A protein surface that mixes loops with a stretch of helix poses an awkward chemical problem. Its charged side chains and exposed backbone groups are already well served by water, so a binder must repay any polar contacts it displaces while also fitting the nonpolar groups between them. The site here, on a DinB family protein from Cyclobacteriaceae, was of this kind, and the binder was a helical minibinder of 92 residues.

Target sequence: MKIKLFDLLEYNQHANQLTIDLLVENALISPPKANELFSHIINAHHVWNARIHGKRNFFSIWQKHSPEVFEEMNDENYLVSKKILETIELDRIITYKNTSGEQFENSLSDILFHIINHSTYHRGQIMLKMREVNIEVPYTDYIIYKRKNAKT

Starting design: SPELHREIRAAIGSFPSPGEPQLLVFRLLKKFSDLAEGADDDWFDRLFALILEALQSAGGDAARFRRNLEDFERKAYALVAELKRRQAAARQ

A model of the two together, with the target as the first chain:
Amino acid sequence: MKIKLFDLLEYNQHANQLTIDLLVENALISPPKANELFSHIINAHHVWNARIHGKRNFFSIWQKHSPEVFEEMNDENYLVSKKILETIELDRIITYKNTSGEQFENSLSDILFHIINHSTYHRGQIMLKMREVNIEVPYTDYIIYKRKNAKT
Amino acid sequence: SPELHREIRAAIGSFPSPGEPQLLVFRLLKKFSDLAEGADDDWFDRLFALILEALQSAGGDAARFRRNLEDFERKAYALVAELKRRQAAARQ
């Protein structure tokens, strides 16, 4: 399980970086919704990392960021999650509250998987929005990432 | 506090190029959060109020914001030192 989650975190970092490159390269014509969705990806990841440590999050989950900050924020999220996976047992139960004050519990493994799954969901929405304005988008499929002999 | 988060967002948005102040704020909040193990909500609200002051007094001028960060960091380190003294006293 830990080995697979390390691989998935690395995949998520890579797929997010491809998406950042797309948004930065096309900043003049990119739909605002694409930037909002990517801001949501990195904010949600930041909030989950903070919940695991019992720390404060610095951003609301829907706060917009300028594209020029995406790379550093994505890298920080990855490094924090990687450290969490290195130092905390996967079956540890994390207790947290939502904005309404309702308490929830989830295993660390489910939270880390959710971070990756949630990012993948919203990257699909971003790619759709970019295609709607005739921008060619990269393939961010996990299996394509895993191909050792990919030609391009 | 949600109100402080909204005010900080608005202050960053008032800059002609919001990316630089956004990145500096992110780095500084992370730095002082890492130094502030065990801090409560009130401690963090004080930290957020300090960064908001630095942002607002810059009036959208990035160079002024960067200069304001010297005073911000001095005050933020004082908040960390205060926290550590309180924590040490609580351990007896």
């Amino acid at each position: 399980m830990k080995i697979k989650l390390f691989d998935l975190l690395e995949y998520n970092q890579h797929a997010n970086q491809l998406t950042i490159d797309l948004l930065v390269e096309n900043a003049l014509i990119s739909p605002p919704k694409a930037n909002e969705l990517f801001s949501h990806i990195i904010n949600a990841h930041h909030v989950w990392n903070a919940r695991i440590h019992g720390k404060r999050n610095f951003f609301s989950i829907w706060q917009k960021h300028s594209p020029e900050v995406f790379e550093e924020m994505n890298d920080e999220n990855y490094l924090v999650s990687k450290k969490i996976l290195e130092t905390i047992e996967l079956d540890r139960i994390i207790t947290y509250k939502n904005t309404s004050g309702e308490q929830f519990e989830n295993s660390l493994s489910d939270i880390l998987f959710h971070i990756i799954n949630h990012s993948t969901y919203h990257r699909g929405q971003i790619m759709l929005k970019m295609r709607e304005v005739n921008i060619e988008v990269p393939y961010t499929d996990y299996i394509i990432y895993k191909r050792k002999n990919a030609k391009t | 506090s949600p109100e402080l988060h909204r005010e900080i967002r608005a202050a960053i948005g008032s800059f002609p190029s919001p990316g630089e102040p956004q990145l500096l704020v992110f780095r500084l909040l992370k730095k002082f959060s890492d130094l502030a193990e065990g801090a409560d909500d009130d401690w963090f609200d004080r930290l957020f109020a300090l960064i908001l002051e630095a942002l607002q007094s810059a009036g959208g001028d990035a160079a002024r914001f960067r200069r304001n960060l010297e005073d911000f960091e001095r005050k933020a380190y004082a908040l960390v030192a205060e926290l550590k003294r309180r924590q040490a006293a609580a351990r007896q």

Nothing was measured experimentally; all structures and binding effects were computational predictions. Each trial was a variant of the working design, meaning the best one up to that point, and was ranked against it.

## Trial 1: positions 9 and 27

Put simply, changing R to M at position 9 and R to A at position 27 was predicted to make the binder stick less tightly. The changes removed positive charges from its first and second helices. Neither the starting design nor the variant could be placed reliably on the target, so contacts offered no explanation, and neither change could be blamed alone. Both were dropped.

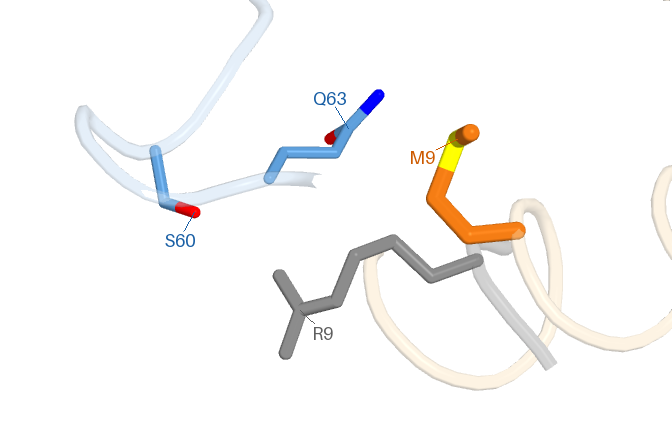
R to M at binder position 9, with the old side chain in gray, the new one in orange and target residues S60 and Q63 in blue. Each close-up shows one of several predicted models, with close polar atoms joined by dashes; the text follows the consensus of the predictions, so the two can differ.

## Trial 2: position 30

Given K to D at position 30, the model expected essentially unaltered binding. This reversed a charge on the binder's second helix, but with no dependable bound arrangement before or after, the result said little about what the position preferred. The working design kept K30.

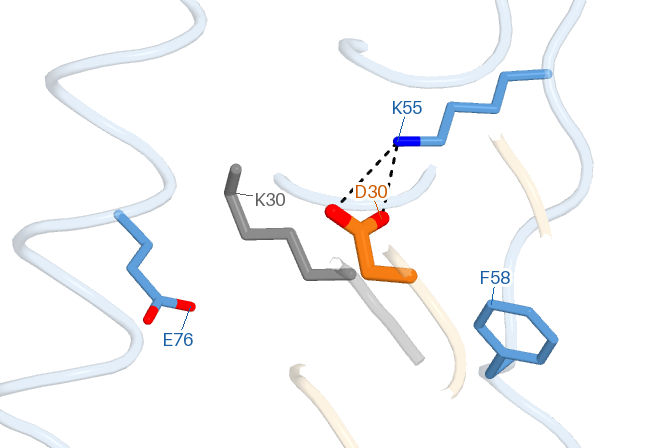
K to D at binder position 30, with target residues K55, F58 and E76.

## Trial 3: position 44

When F to R at position 44 was introduced, predicted binding weakened. An aromatic ring on the binder's third helix gave way to a flexible, positively charged side chain. The binder's placement remained uncertain, so the loss could not be traced to a contact, and the starting design stayed in place.

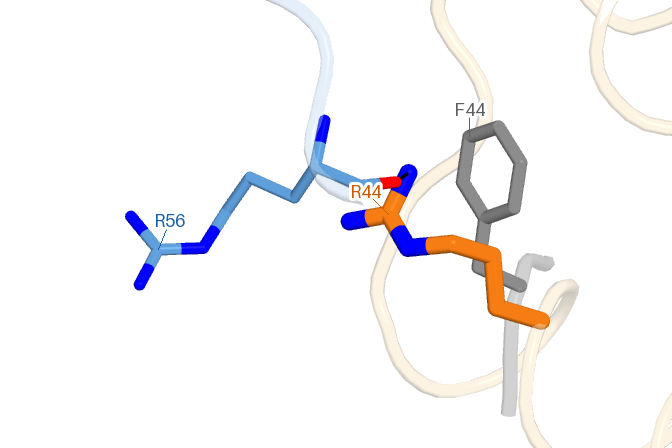
F to R at binder position 44, with target residue R56.

## Trial 4: position 9

Binding was evaluated for R to E at position 9, which greatly helped in the prediction. The binder, previously without a reliable placement, now took up a defined one. On its first helix, E9 lay against target Q63 and formed a hydrogen bond to the backbone of target K64.

A carboxylate can accept a hydrogen bond from a backbone NH, which an arginine side chain cannot do, and a negative charge may also have suited a loop carrying lysine. The variant with E9 became the working design.

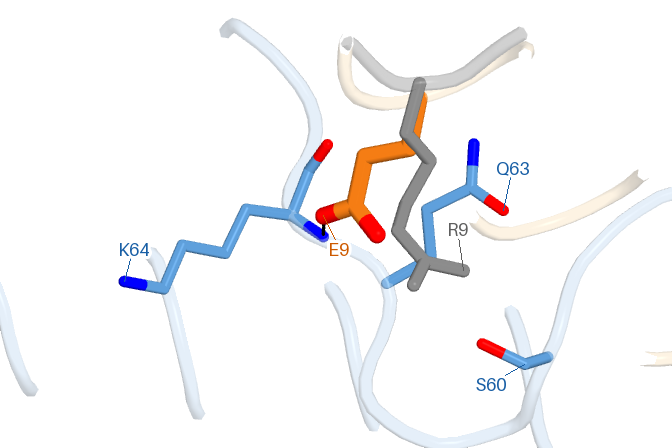
R to E at binder position 9, with target residues S60, Q63 and K64.

## Trial 5: position 22

In short, Q to H at position 22 made the modelled binder hold less tightly. From the second helix, Q22 had formed hydrogen bonds to target H65 and the backbone of K64 and S66, while resting against H65 and V69. Histidine kept the contacts with H65 and V69 and reached target M73, but lost the backbone bonds. Elsewhere, binder K30 came to lie against target F58.

The extra packing apparently did not compensate, perhaps because the rigid ring could not direct a polar atom toward the loop backbone. The change was dropped.

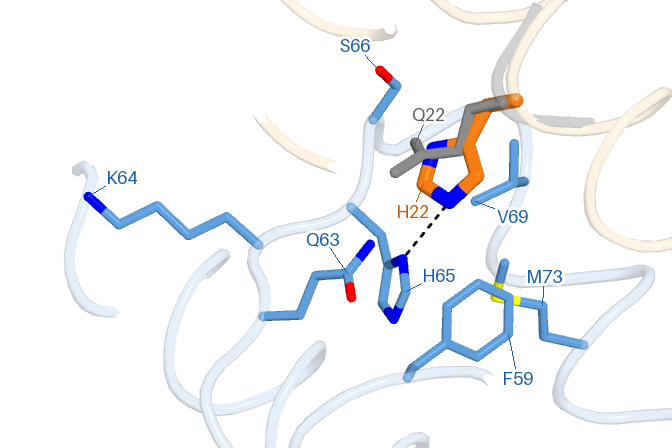
Q to H at binder position 22, with target residues F59, Q63, K64, H65, S66, V69 and M73.

## Trial 6: position 29

With L to G at position 29, the model expected sharply diminished binding. L29, on the binder's second helix, had packed against the ring of target F58, which glycine hardly reached. Losing this nonpolar contact was a likely cause, and the flexibility of glycine may also have destabilized the helix. L29 was retained.

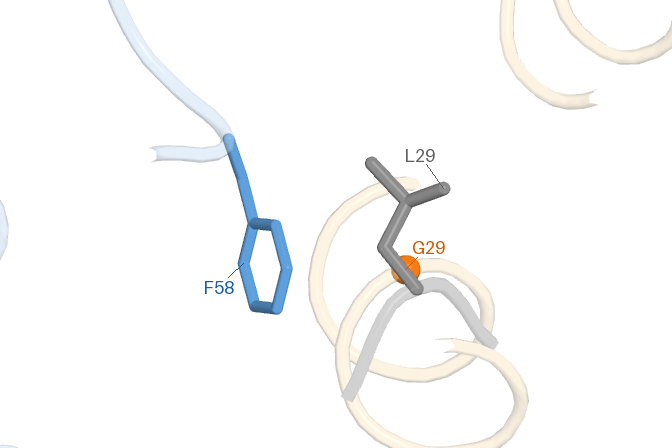
L to G at binder position 29, with target residue F58.

## Trial 7: position 27

Introducing R to N at position 27 weakened computed binding. R27, also on the second helix, had lain along target E72 and formed a salt bridge with it, whereas the shorter, neutral asparagine offered only a hydrogen bond. Binder Q22 also lost its bond to the backbone of target K64, and binder F26 lost its packing against E72.

The acidic target residue seemed to favor a long, positively charged partner. The working design kept R27.

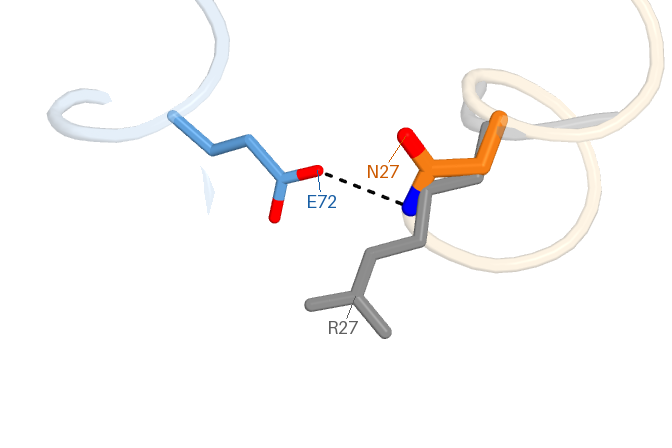
R to N at binder position 27, with target residue E72.

## Trial 8: position 26

Binding was evaluated for F to N at position 26, which was predicted to hurt it severely. From the binder's second helix, F26 had nestled among target F59, E72, M73 and E76. With asparagine there, the binder could no longer be positioned with confidence.

A phenyl ring can cover aromatic and methionine side chains as well as the carbon stems of glutamates. A small polar amide probably left that patch unfilled, which suggested that F26 served as an anchor. It was retained.

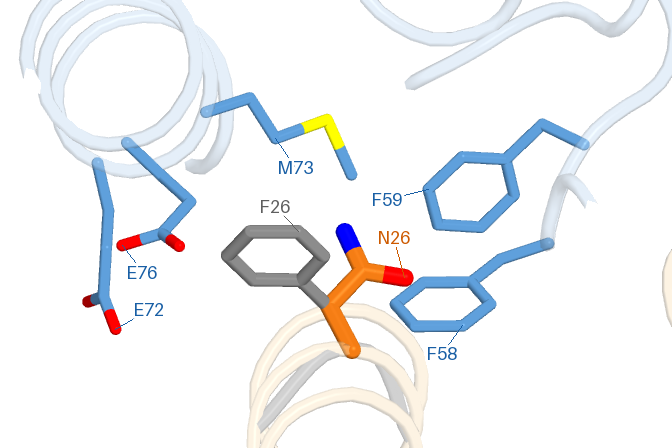
F to N at binder position 26, with the variant laid onto the earlier design's pose beside target residues F58, F59, E72, M73 and E76.

## Trial 9: position 27

Put simply, R to K at position 27 loosened the binder's predicted hold. Lysine preserved the salt bridge with target E72 but not the packing that arginine had made against it. Taken with the asparagine result, this implied that charge alone was insufficient, and that the reach and broad, flat end of arginine also mattered. R27 again stayed.

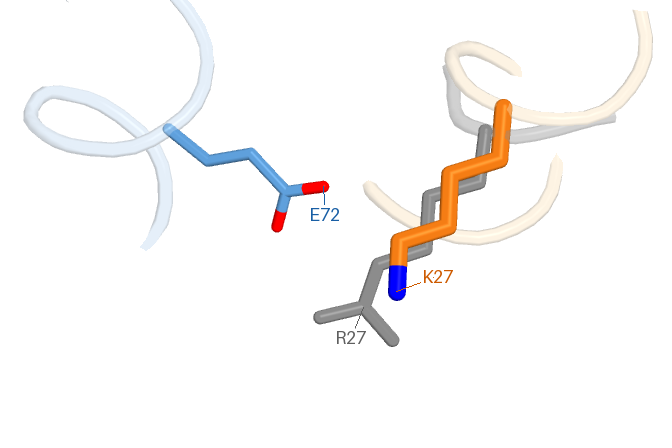
R to K at binder position 27, with target residue E72.

## Trial 10: position 23

Given L to D at position 23, the expected binding was greatly diminished. L23, on the binder's second helix, had rested against target V69 and E72, and the aspartate variant had no trustworthy placement. The change probably both removed nonpolar cover from V69 and brought a negative charge close to E72. It was not carried forward.

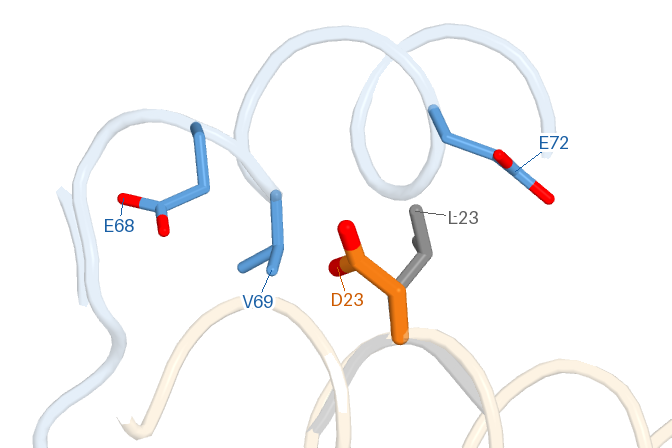
L to D at binder position 23, with the variant laid onto the earlier design's pose beside target residues E68, V69 and E72.

## Trial 11: position 45

Once D to Q at position 45 was introduced, modelled binding became far weaker. D45, on the binder's third helix, had formed a salt bridge with target R56, while glutamine made no lasting contact with the target. A backbone hydrogen bond between binder D41 and R56 also disappeared.

A new backbone hydrogen bond between binder G19 and target E68, and packing of binder K30 against target F58, did not make up the difference. The charge pair seemed important for holding the third helix to the target, and D45 was kept.

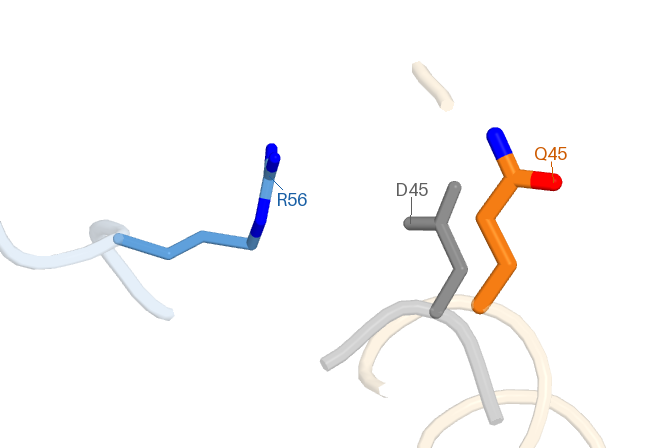
D to Q at binder position 45, with target residue R56.

## Trial 12: positions 9 and 22

Binding was evaluated for E to Q at position 9 together with Q to S at position 22, a pairing that hurt predicted binding. Q9 only grazed target Q63 and K64, without the packing and backbone bond of E9. The short S22 gave up the hydrogen bonds of Q22 and merely brushed target S66 and V69, although binder K30 gained packing against target F58.

Both positions thus lost their grip on the same loop, and the cost could not be divided between them. Neither change was kept.

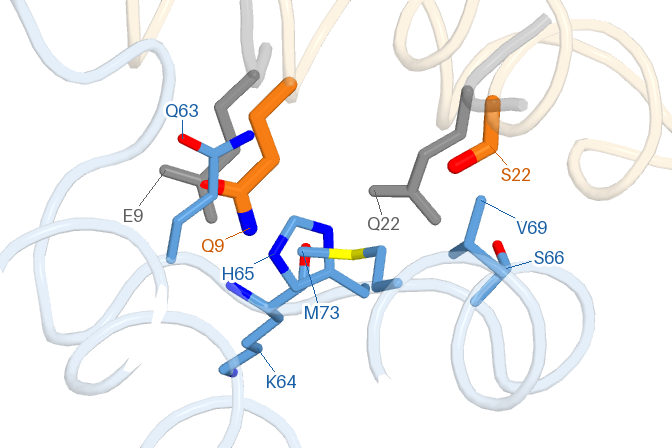
E to Q at binder position 9 and Q to S at position 22, with target residues Q63, K64, H65, S66, V69 and M73.

## Trial 13: position 9

In plain terms, E to W at position 9 was computed to make the binder stick less tightly. Tryptophan still lay against target Q63, but the hydrogen bond to the K64 backbone was gone. Binder Q22 lost its own bond to that backbone, and binder F26 its packing against target E72. In exchange, Q22 reached target M73 and binder D34 formed a salt bridge with target K55.

Bulk seemed to be no substitute for a carboxylate here, consistent with the other variants at this position. E9 remained.

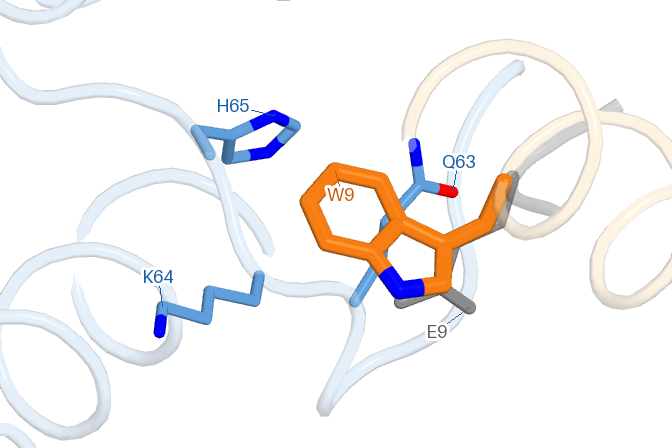
E to W at binder position 9, with target residues Q63, K64 and H65.

## Trial 14: position 22

Given Q to D at position 22, the model expected much improved binding. Aspartate kept the hydrogen bonds to target H65 and the S66 backbone, along with the packing against H65 and V69. It lost the bond to the K64 backbone and gained no new partner, so the contacts alone did not explain the improvement.

A charged acceptor may have made stronger hydrogen bonds, and a shorter side chain had less freedom to lose. Histidine and serine had both lacked the S66 bond, which suggested that it mattered more here than the bond to K64. D22 joined E9 in the working design.

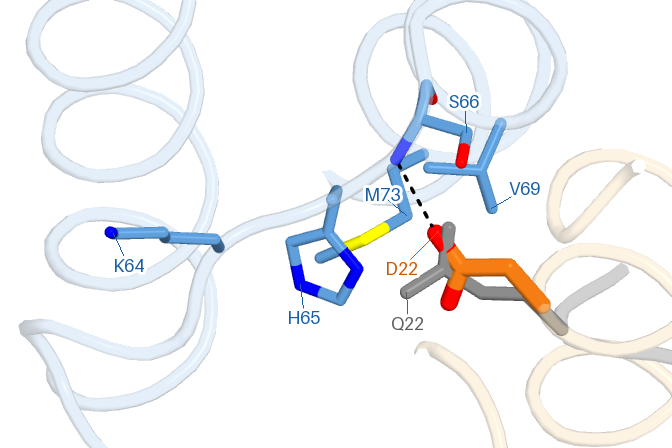
Q to D at binder position 22, with target residues K64, H65, S66, V69 and M73.

## Trial 15: positions 2 and 44

When P to E at position 2 and F to Y at position 44 were introduced together, predicted binding improved. At the start of the binder's first helix, P2 had made no persistent contact, whereas E2 formed a hydrogen bond to target S60. Y44 lay against target R56 as F44 had, keeping an aromatic ring beside the positive charge.

The added hydrogen bond was a plausible contributor, but neither change was tested alone, so neither could take the credit. Both were carried forward.

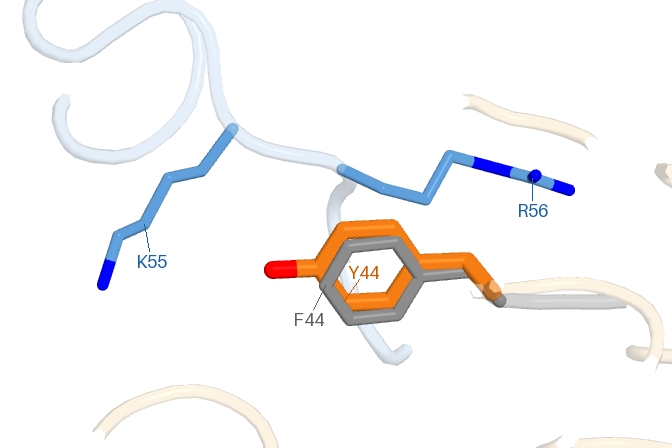
F to Y at binder position 44, with target residues K55 and R56.

## The resulting design

The best design overall came from trial 15. It differed from the start by carrying E2, E9, D22 and Y44, ranked far above it in predicted binding, and had a confidently modelled interface.

Final design: SEELHREIEAAIGSFPSPGEPDLLVFRLLKKFSDLAEGADDDWYDRLFALILEALQSAGGDAARFRRNLEDFERKAYALVAELKRRQAAARQ

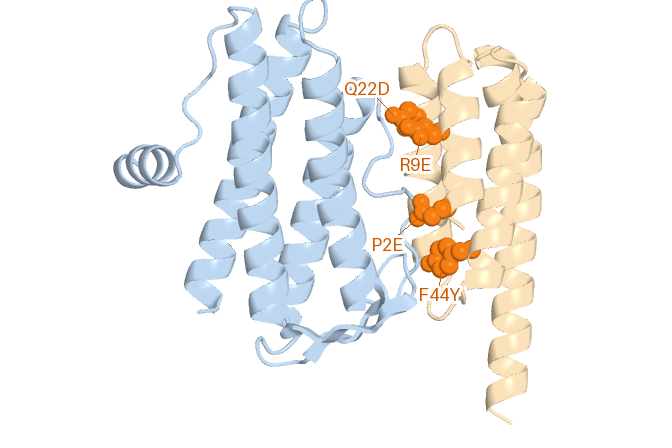
The whole final complex, with the target in pale blue, the binder in pale orange and the side chains that differ from the start as orange spheres.

## What the predictions favored

The predictions favored a nonpolar center on the binder's second helix: L23 against target V69, an aromatic F26 against target F59 and M73, and L29 against target F58. Around it, they favored acidic side chains facing the target's loops, with E9 bonding to the K64 backbone, D22 to H65 and the S66 backbone, and D45 pairing with R56. Opposite target E72, arginine at position 27 did better than lysine or asparagine.

Other contacts appeared in the final model, though their individual worth was not established. Binder D41, Y44 and F48 gathered around target R56, binder H5, S33 and F48 helped cover target F58, and binder E2 reached target S60. Binder K30 paired with target E76, but had been varied only before the binder had a reliable placement.

The predictions argued against small or polar replacements at positions 23, 26 and 29, against neutralizing position 45, and against trading the backbone hydrogen bonds at positions 9 and 22 for bulky rings, even when new contacts appeared elsewhere.